The target is a KTSC domain-containing protein from Bacteroidota: MPSSVVAAMHYDLASATLRIIFVSGMVYDYKDVPEDVYRAMKAASSKGTFLNHFIKGRYAFEKIK

The starting antibody Fv, with heavy (HC) and light (LC) chains each numbered sequentially: VH: QVQLQQSGPELVKPGVSVKISCKASGYTVLMYVIYWVKQRPGQGLEWIGWIAFDSGETKYNEKFKGKATLTADTSSSTASMQLSSLTSEDSAVYFCARTRRGVMEYWGQGTSVTVSS VL: DIVLTQSPASLAVSLGQRATISCRASESLYHNGLNFLNWYQQKPGQPPKLLIYRASNLASGIPARFSGSGSRTDFTLTINPVEADDVATYYCQQDYDEPYTFGSGTKLEIK

The predicted pose of the binder on its target:
């Protein structure tokens, strides 16, 4: 089972790209993520729970590594 | 310009299966998520599930587990839905849709499935 | 499953007037400043067309005479002024929790 534990997140406002770095070392770029969605995730008590409910399955993405 | 081109209408007898295709055009390096939606005449819209290109990861509305099977072929940019053991309740228009900004924004033209005896 | 109740089921509005369509959710659609409620327009023989996402954000290419408001369980789509091109059925849709669900629709006609 892949880990969904978030080690770090970075957001690029100009490209609306949300980079998620998992504890496993996997890196995903989620595309066209609006800034208010990023801010809601940043404020979430569990980033992994927010990712699973409101990011996965909703945004196009690129697996970086 | 994003386009989703669906396969043509199907007129079938009860008990058979049908496969509906949805070909996405445009840039294919990204892992797109394709949603599927059912619309019966005179009734509302029902979300069936989604599939991610390349990974093949799926999520289903529990109501459609056992009825719908979602697949995707990244090399042809085609997502497909197989509907099994068709009954008259499966007669509907079926849409595929691609998300943008987290919502279903780009829609295919729809595929009409008619199940009649 | 989250039930979305739309009202009215149909309405007739004069050209140039305001149309107001309501959507009520059986559960709150709110999380951390976001309301997961979208609005679609559908004309006969066409797929749904996104108008409003996350309660109040206007989708690309949609005229500003469409607006969305509301929060948590009570949401409103407003069309002002109504034009002839607006004859369609309107659906609210939630993507707060799976399975994602749609309202039963509101048919708008010109009187």
């Amino acid at each position: 089972m892949p880990s969904s534990v978030v080690a770090a997140m970075h957001y690029d406002l100009a490209s609306a790209t949300l980079r998620i770095i998992f504890v496993s070392g996997m890196v995903y770029d989620y595309k066209d993520v609006p800034e208010d969605v990023y801010r809601a995730m940043k404020a979430a008590s569990s980033k992994g729970t927010f990712l699973n409910h409101f990011i996965k399955g909703r945004y196009a993405f690129e697996k970086i590594k | 310009q994003v386009q989703l081109q669906q396969s043509g209408p199907e007129l079938v007898k009860p008990g058979v299966s049908v496969k509906i295709s949805c070909k996405a055009s445009g840039y294919t390096v990204l892992m797109y998520v394709i949603y599927w939606v059912k619309q019966r005449p005179g009734q509302g819209l029902e979300w069936i599930g989604w599939i991610a290109f390349d990974s093949g990861e799926t999520k289903y509305n529990e109501k459609f587990k056992g009825k719908a099977t979602l697949t995707a072929d990244t090399s042809s940019s085609t997502a497909s839905m197989q509907l099994s053991s068709l009954t008259s309740e499966d007669s509907a228009v079926y849409f595929c849709a691609r998300t943008r900004r987290g919502v279903m924004e780009y829609w295919g033209q729809g595929t009409s499935v008619t199940v009649s005896s | 499953d989250i039930v979305l109740t739309q009202s009215p089921a149909s309405l007739a509005v004069s050209l140039g007037q305001r149309a107001t369509i309501s959507c009520r959710a059986s559960e709150s659609l709110y999380h951390n400043g976001l309301n997961f409620l979208n609005w679609y327009q559908q004309k006969p023989g066409q797929p749904p067309k996104l108008l409003i996402y996350r309660a109040s954000n206007l989708a690309s290419g949609i005229p500003a005479r469409f607006s969305g408001s509301g929060s948590r369980t009570d949401f409103t789509l407003t069309i002002n002024p109504v034009e002839a091109d607006d004859v369609a059925t309107y659906y609210c849709q939630q993507d707060y929790d799976e399975p994602y669900t749609f309202g039963s629709g509101t048919k708008l006609e010109i009187k």

All structures and binding outcomes here are computed predictions, with no measurements behind them.

## Step 1: HC T99P and LC D95N/Y100S

All three original residues engage target Arg58: HC Thr99 and LC Tyr100 through hydrogen bonds, LC Asp95 through a salt bridge. The mutations are predicted to improve binding, and this becomes the parent sequence.

Those interactions disappear, but Pro99 and Asn95 rest against Arg58, and HC Gly102 gains a backbone-to-backbone hydrogen bond with it. Proline may stiffen the loop in a shape that allows this bond.

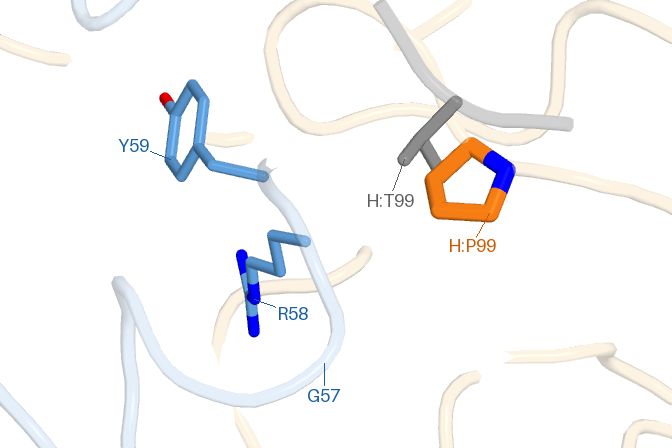
HC T99P, with the old side chain gray, the new one orange, and target Gly57, Arg58 and Tyr59 blue. Here and below, any dashes link polar atoms that lie close in one sampled model; only those that persist from model to model count as bonds in the text.

## Step 2: HC Y35V and LC R54K/Y96L

HC Tyr35 hydrogen-bonds to the backbone of target Gly57, LC Arg54 pairs with target Asp36, and LC Tyr96 lies against target Phe54. This set is expected to reduce affinity sharply.

Lys54 keeps the salt bridge and Leu96 the packing, so suspicion falls on Val35, which has no hydroxyl and hardly reaches Gly57.

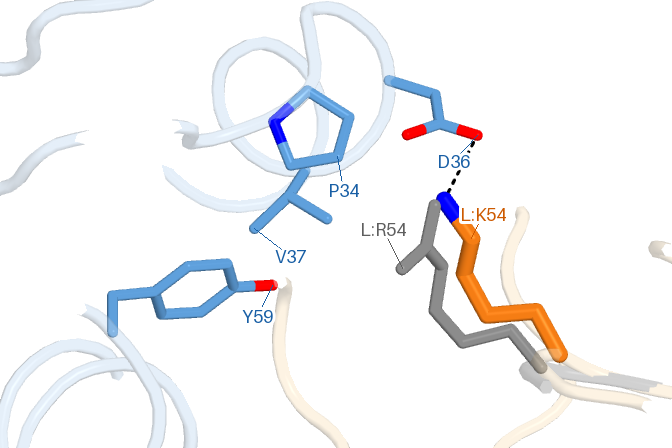
LC R54K beside target Asp36 and Val37.

## Step 3: HC Y32F/G102T and LC N32G

HC Tyr32 contacts target Ala60, while HC Gly102 and LC Asn32 bond to the target backbone at Arg58 and Ala40. The combination is predicted to be strongly deleterious.

No reliable complex emerges. Threonine may not fit where glycine approaches the target so closely, but that is conjecture.

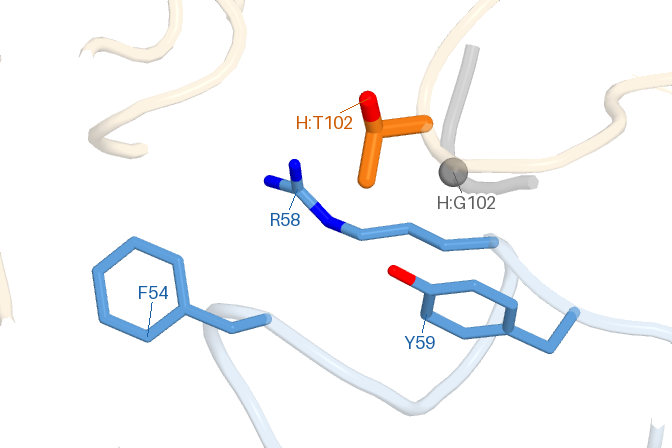
HC G102T with target Phe54, Arg58 and Tyr59.

## Step 4: HC Y35T/E57Q and LC N32R

HC Tyr35 and LC Asn32 bond to target Gly57 and Ala40, and HC Glu57 forms a salt bridge with target Lys56. Replacing them is predicted to impair binding.

Arg32 finds a new hydrogen bond to the backbone of target Ala43, but Thr35 loses its contact and neutral Gln57 gives up the salt bridge. The losses probably outweigh the gain.

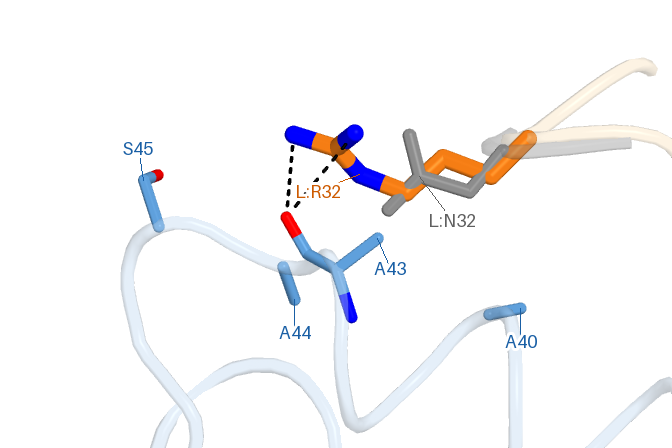
LC N32R near target Ala40, Ala43 and Ala44.

## Step 5: HC V33Y/Y35L/V103W

HC Val33 and Tyr35 both meet target Gly57, while HC Val103 only grazes target Arg58. These mutations are expected to reduce affinity greatly.

Tyr33 now supplies a hydrogen bond to Gly57, Leu35 scarcely reaches it, and Trp103 adds little. A tyrosine nearby apparently cannot stand in for one at position 35.

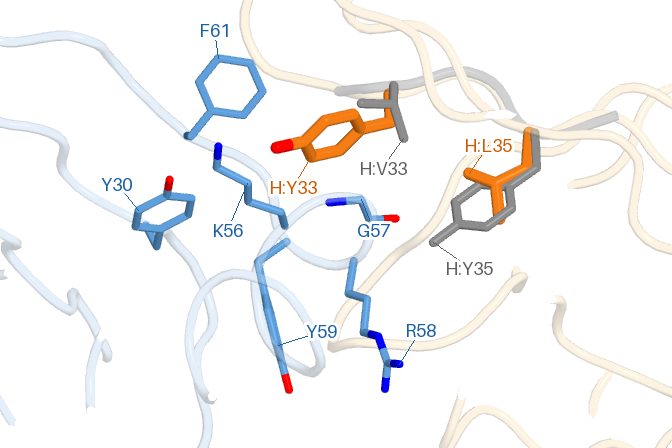
HC V33Y/Y35L with target Lys56, Gly57 and Phe61.

## Step 6: HC Y35E and LC F36G/N95Q

HC Tyr35 holds target Gly57, LC Phe36 touches target Phe54, and LC Asn95 meets target Arg58. The variant is predicted to impair binding severely.

Gln95 preserves its contacts, but Glu35 loses the hydrogen bond and Gly36 the aromatic packing. Either loss could be responsible.

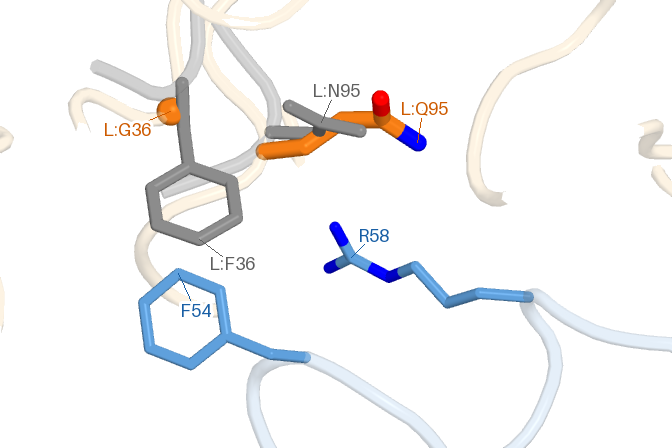
LC F36G/N95Q with target Phe54 and Arg58.

## Step 7: HC R101K and LC H31L/N95D

HC Arg101 only skims the target, LC His31 sits against target Phe50 and Phe54, and LC Asn95 contacts target Arg58. Together the mutations are expected to enhance affinity, giving a new parent sequence.

Asp95 restores the salt bridge to Arg58, and Leu31 offers both phenylalanines a more hydrophobic partner. Both plausibly help, though neither is tested alone. Lys101 stays peripheral. Elsewhere, HC Asp54 reaches target Phe61 and LC Arg54 loses its salt bridge.

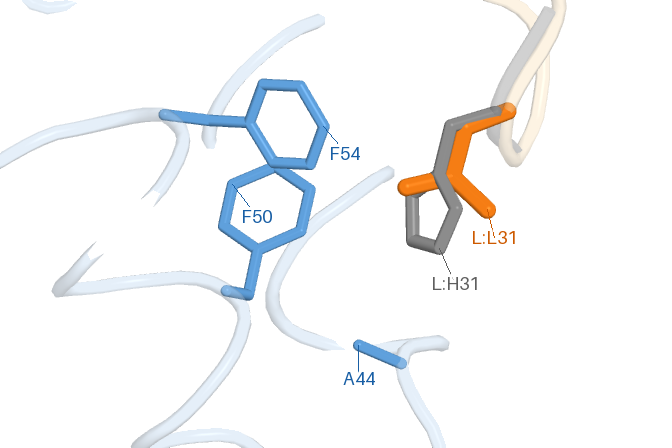
LC H31L beside target Ala44, Phe50 and Phe54.

## Step 8: HC Y32W/V33A/P99T

HC Tyr32, Val33 and Pro99 rest on target Ala60, Gly57 and Arg58, respectively. Changing them is predicted to be deleterious.

All three contacts survive, and Thr99 regains its hydrogen bond. Other contacts come and go, with HC Glu57 losing its salt bridge, so the cause is unclear.

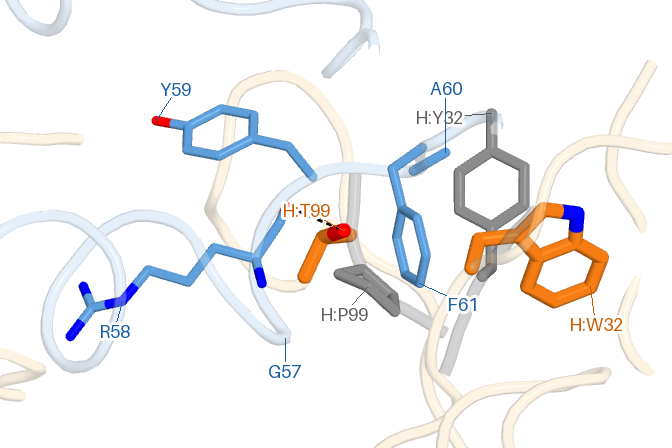
HC Y32W/P99T along target Gly57 to Phe61.

## Step 9: HC V103F and LC L34Y/Y96G

HC Val103 lies at the edge of target Arg58, LC Leu34 covers target Asp36, Val37 and Ala40, and LC Tyr96 touches target Phe54. This set is expected to reduce affinity.

Tyr34 hydrogen-bonds to Asp36 but leaves Val37 and Ala40, Gly96 nearly loses Phe54, and Phe103 remains marginal. Thinner hydrophobic packing is the likely cost.

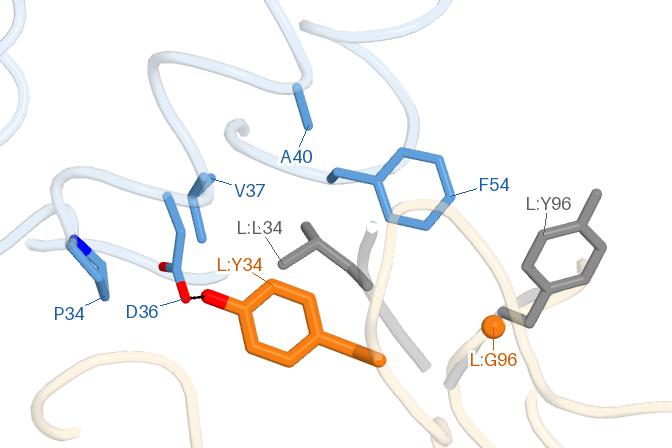
LC L34Y/Y96G with target Asp36, Val37, Ala40 and Phe54.

## Step 10: HC L30I/M31E/Y32W

HC Leu30 brushes target Phe61, HC Met31 bonds to it backbone to backbone, and HC Tyr32 contacts target Ala60. The mutations are predicted to be neutral, and the parent sequence stays.

Glu31 keeps the backbone bond and pairs with target Lys31, but also sits near target Glu62, so attraction and repulsion may cancel. Trp32 adds contact with target Tyr59, while Ile30 changes little.

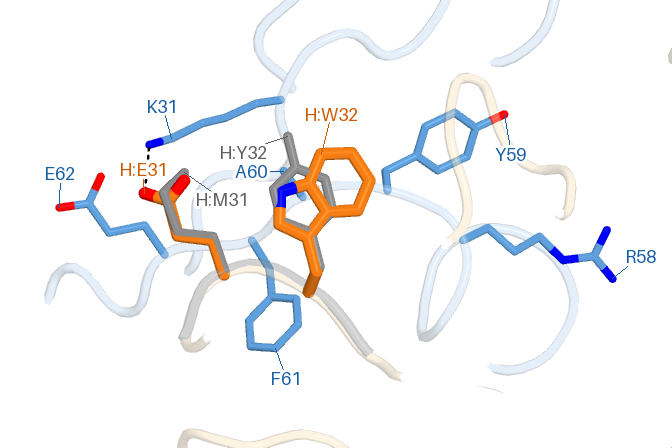
HC M31E/Y32W near target Lys31, Ala60, Phe61 and Glu62.

## Step 11: LC L34P/F36L/D95Y

LC Leu34 lies on the target helix from Asp36 to Ala40, LC Phe36 meets target Phe54, and LC Asp95 pairs with target Arg58. The result is predicted to be highly deleterious.

Leu36 still reaches Phe54, but Pro34 retains only Asp36, Tyr95 cannot form the salt bridge, and LC Asn32 loses its hydrogen bond. Proline may distort this loop.

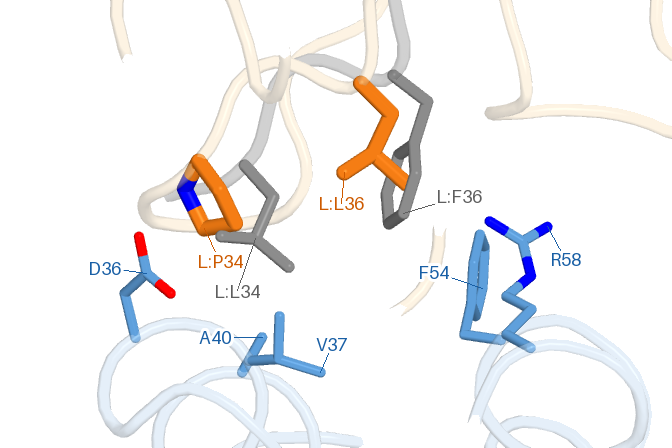
LC L34P/F36L with target Asp36, Val37, Ala40 and Phe54.

## Step 12: LC L34D/F36Q/D95Y

The same LC residues change, facing the target's helix, Phe54 and Arg58. This version is expected to reduce affinity substantially.

The binder cannot be placed with confidence. Polar side chains probably suit these largely hydrophobic contacts poorly, and the charge opposite Arg58 is gone too.

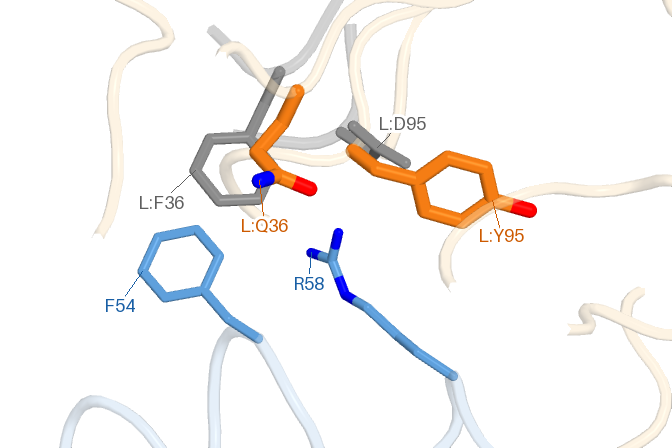
LC F36Q/D95Y overlaid on the parent pose, with target Phe54 and Arg58.

## Step 13: LC L31G/N32Q/L34M

LC Leu31 touches target Phe50 and Phe54, while LC Asn32 and Leu34 hold the helix around target Ala40. The mutations are predicted to impair binding markedly.

Gly31 makes no lasting contact. Gln32 reaches the phenylalanines but drops the hydrogen bond to Ala40, and Met34 keeps only target Val37. The loop seems to lose its close fit.

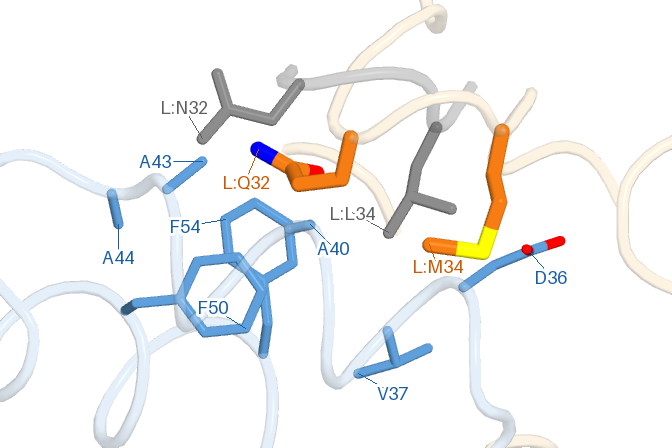
LC N32Q/L34M with target Val37, Ala40, Phe50 and Phe54.

## Step 14: HC Y32F and LC L34W/F36M

HC Tyr32 contacts target Ala60, LC Leu34 the target helix, and LC Phe36 target Phe54. This combination is predicted to be strongly deleterious.

Phe32 and Met36 keep their partners and Trp34 bonds to target Asp36, but the binder shifts and LC Asn32 loses its hydrogen bond. The bulky tryptophan may push the loop aside.

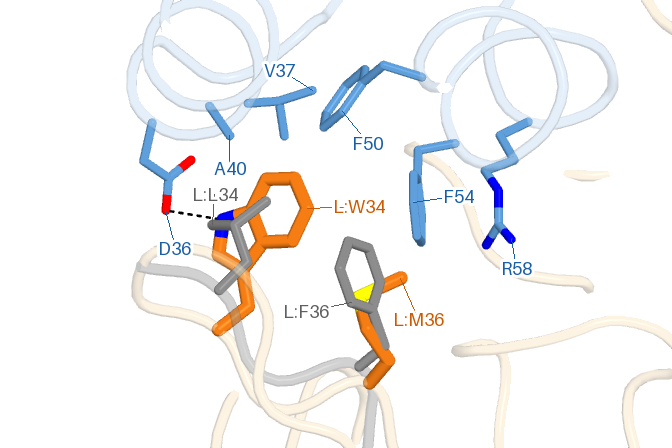
LC L34W/F36M near target Asp36, Val37 and Phe54.

## Step 15: HC P99T and LC F36Y/R54T

HC Pro99 rests on target Arg58 and LC Phe36 on target Phe54, while LC Arg54 makes only glancing contacts. The changes are expected to reduce affinity steeply.

There is no dependable structure to explain why. A looser HC loop or a poorly accommodated hydroxyl on LC Tyr36 could contribute.

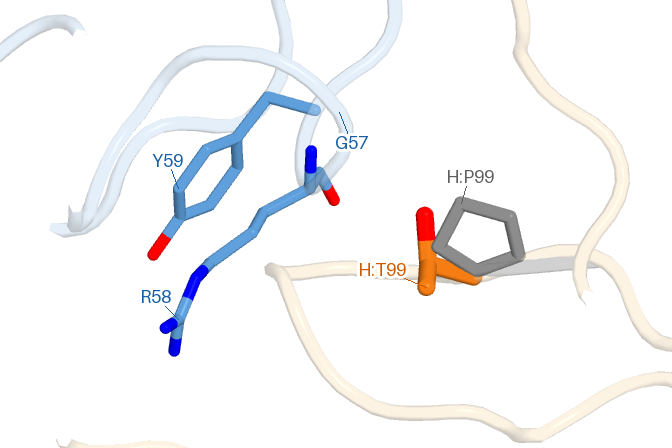
HC P99T overlaid on the parent pose, with target Gly57, Arg58 and Tyr59.

## Step 16: HC Y35T/G102W and LC L34K

HC Tyr35 and Gly102 bond to target Gly57 and Arg58, and LC Leu34 covers the target helix. The mutations are predicted to impair binding severely.

The modelled arrangement is uncertain. Removing tyrosine's reach, crowding a glycine site and putting charge on a hydrophobic contact are all plausible causes.

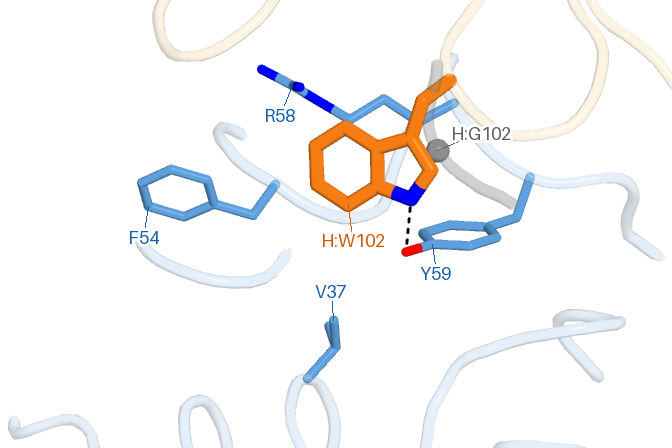
HC G102W with target Val37, Phe54, Arg58 and Tyr59.

## The resulting design

The best design comes from step 7 and is expected to enhance affinity greatly over the start. It carries HC T99P/R101K and LC H31L/Y100S, with LC Asp95 restored.

Its sequence: VH: QVQLQQSGPELVKPGVSVKISCKASGYTVLMYVIYWVKQRPGQGLEWIGWIAFDSGETKYNEKFKGKATLTADTSSSTASMQLSSLTSEDSAVYFCARPRKGVMEYWGQGTSVTVSS VL: DIVLTQSPASLAVSLGQRATISCRASESLYLNGLNFLNWYQQKPGQPPKLLIYRASNLASGIPARFSGSGSRTDFTLTINPVEADDVATYYCQQDYDEPSTFGSGTKLEIK

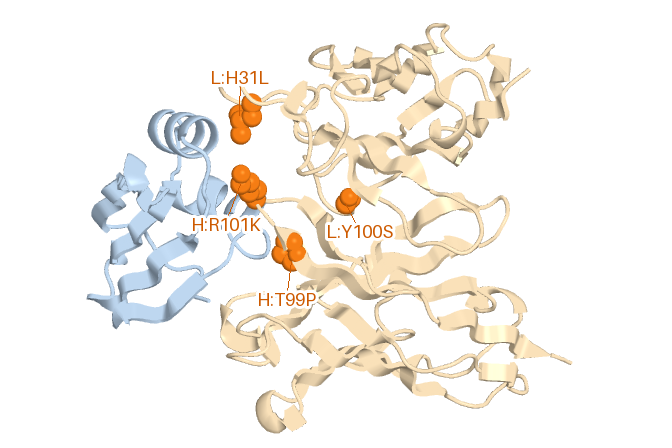
The final complex, with the target pale blue, the binder pale orange and side chains that differ from the start as orange spheres.

Because mutations always come in groups, preferences at single positions are inferences. The predictions favor a close grip on the target loop from Lys56 to Phe61. HC Tyr35 supplies a long-reaching hydrogen bond donor for Gly57, and HC Gly102 pairs with the backbone of Arg58, perhaps helped by a rigid HC Pro99. Acidic HC Glu57 and LC Asp95 complement target Lys56 and Arg58, although asparagine is tolerated at LC 95.

The predictions also favor hydrophobic cover for the target's helices: LC Leu31, Phe36 and Tyr96 around target Phe54, and LC Leu34 over target Val37 and Ala40, with the short amide of LC Asn32 bonding to the backbone. HC positions 30 to 32 appear more forgiving. Every variant that replaces HC Tyr35 or Gly102, or LC Asn32, Leu34, Phe36 or Tyr96, is predicted to bind worse. The models argue against shrinking, enlarging or charging these residues, even when doing so buys a new hydrogen bond.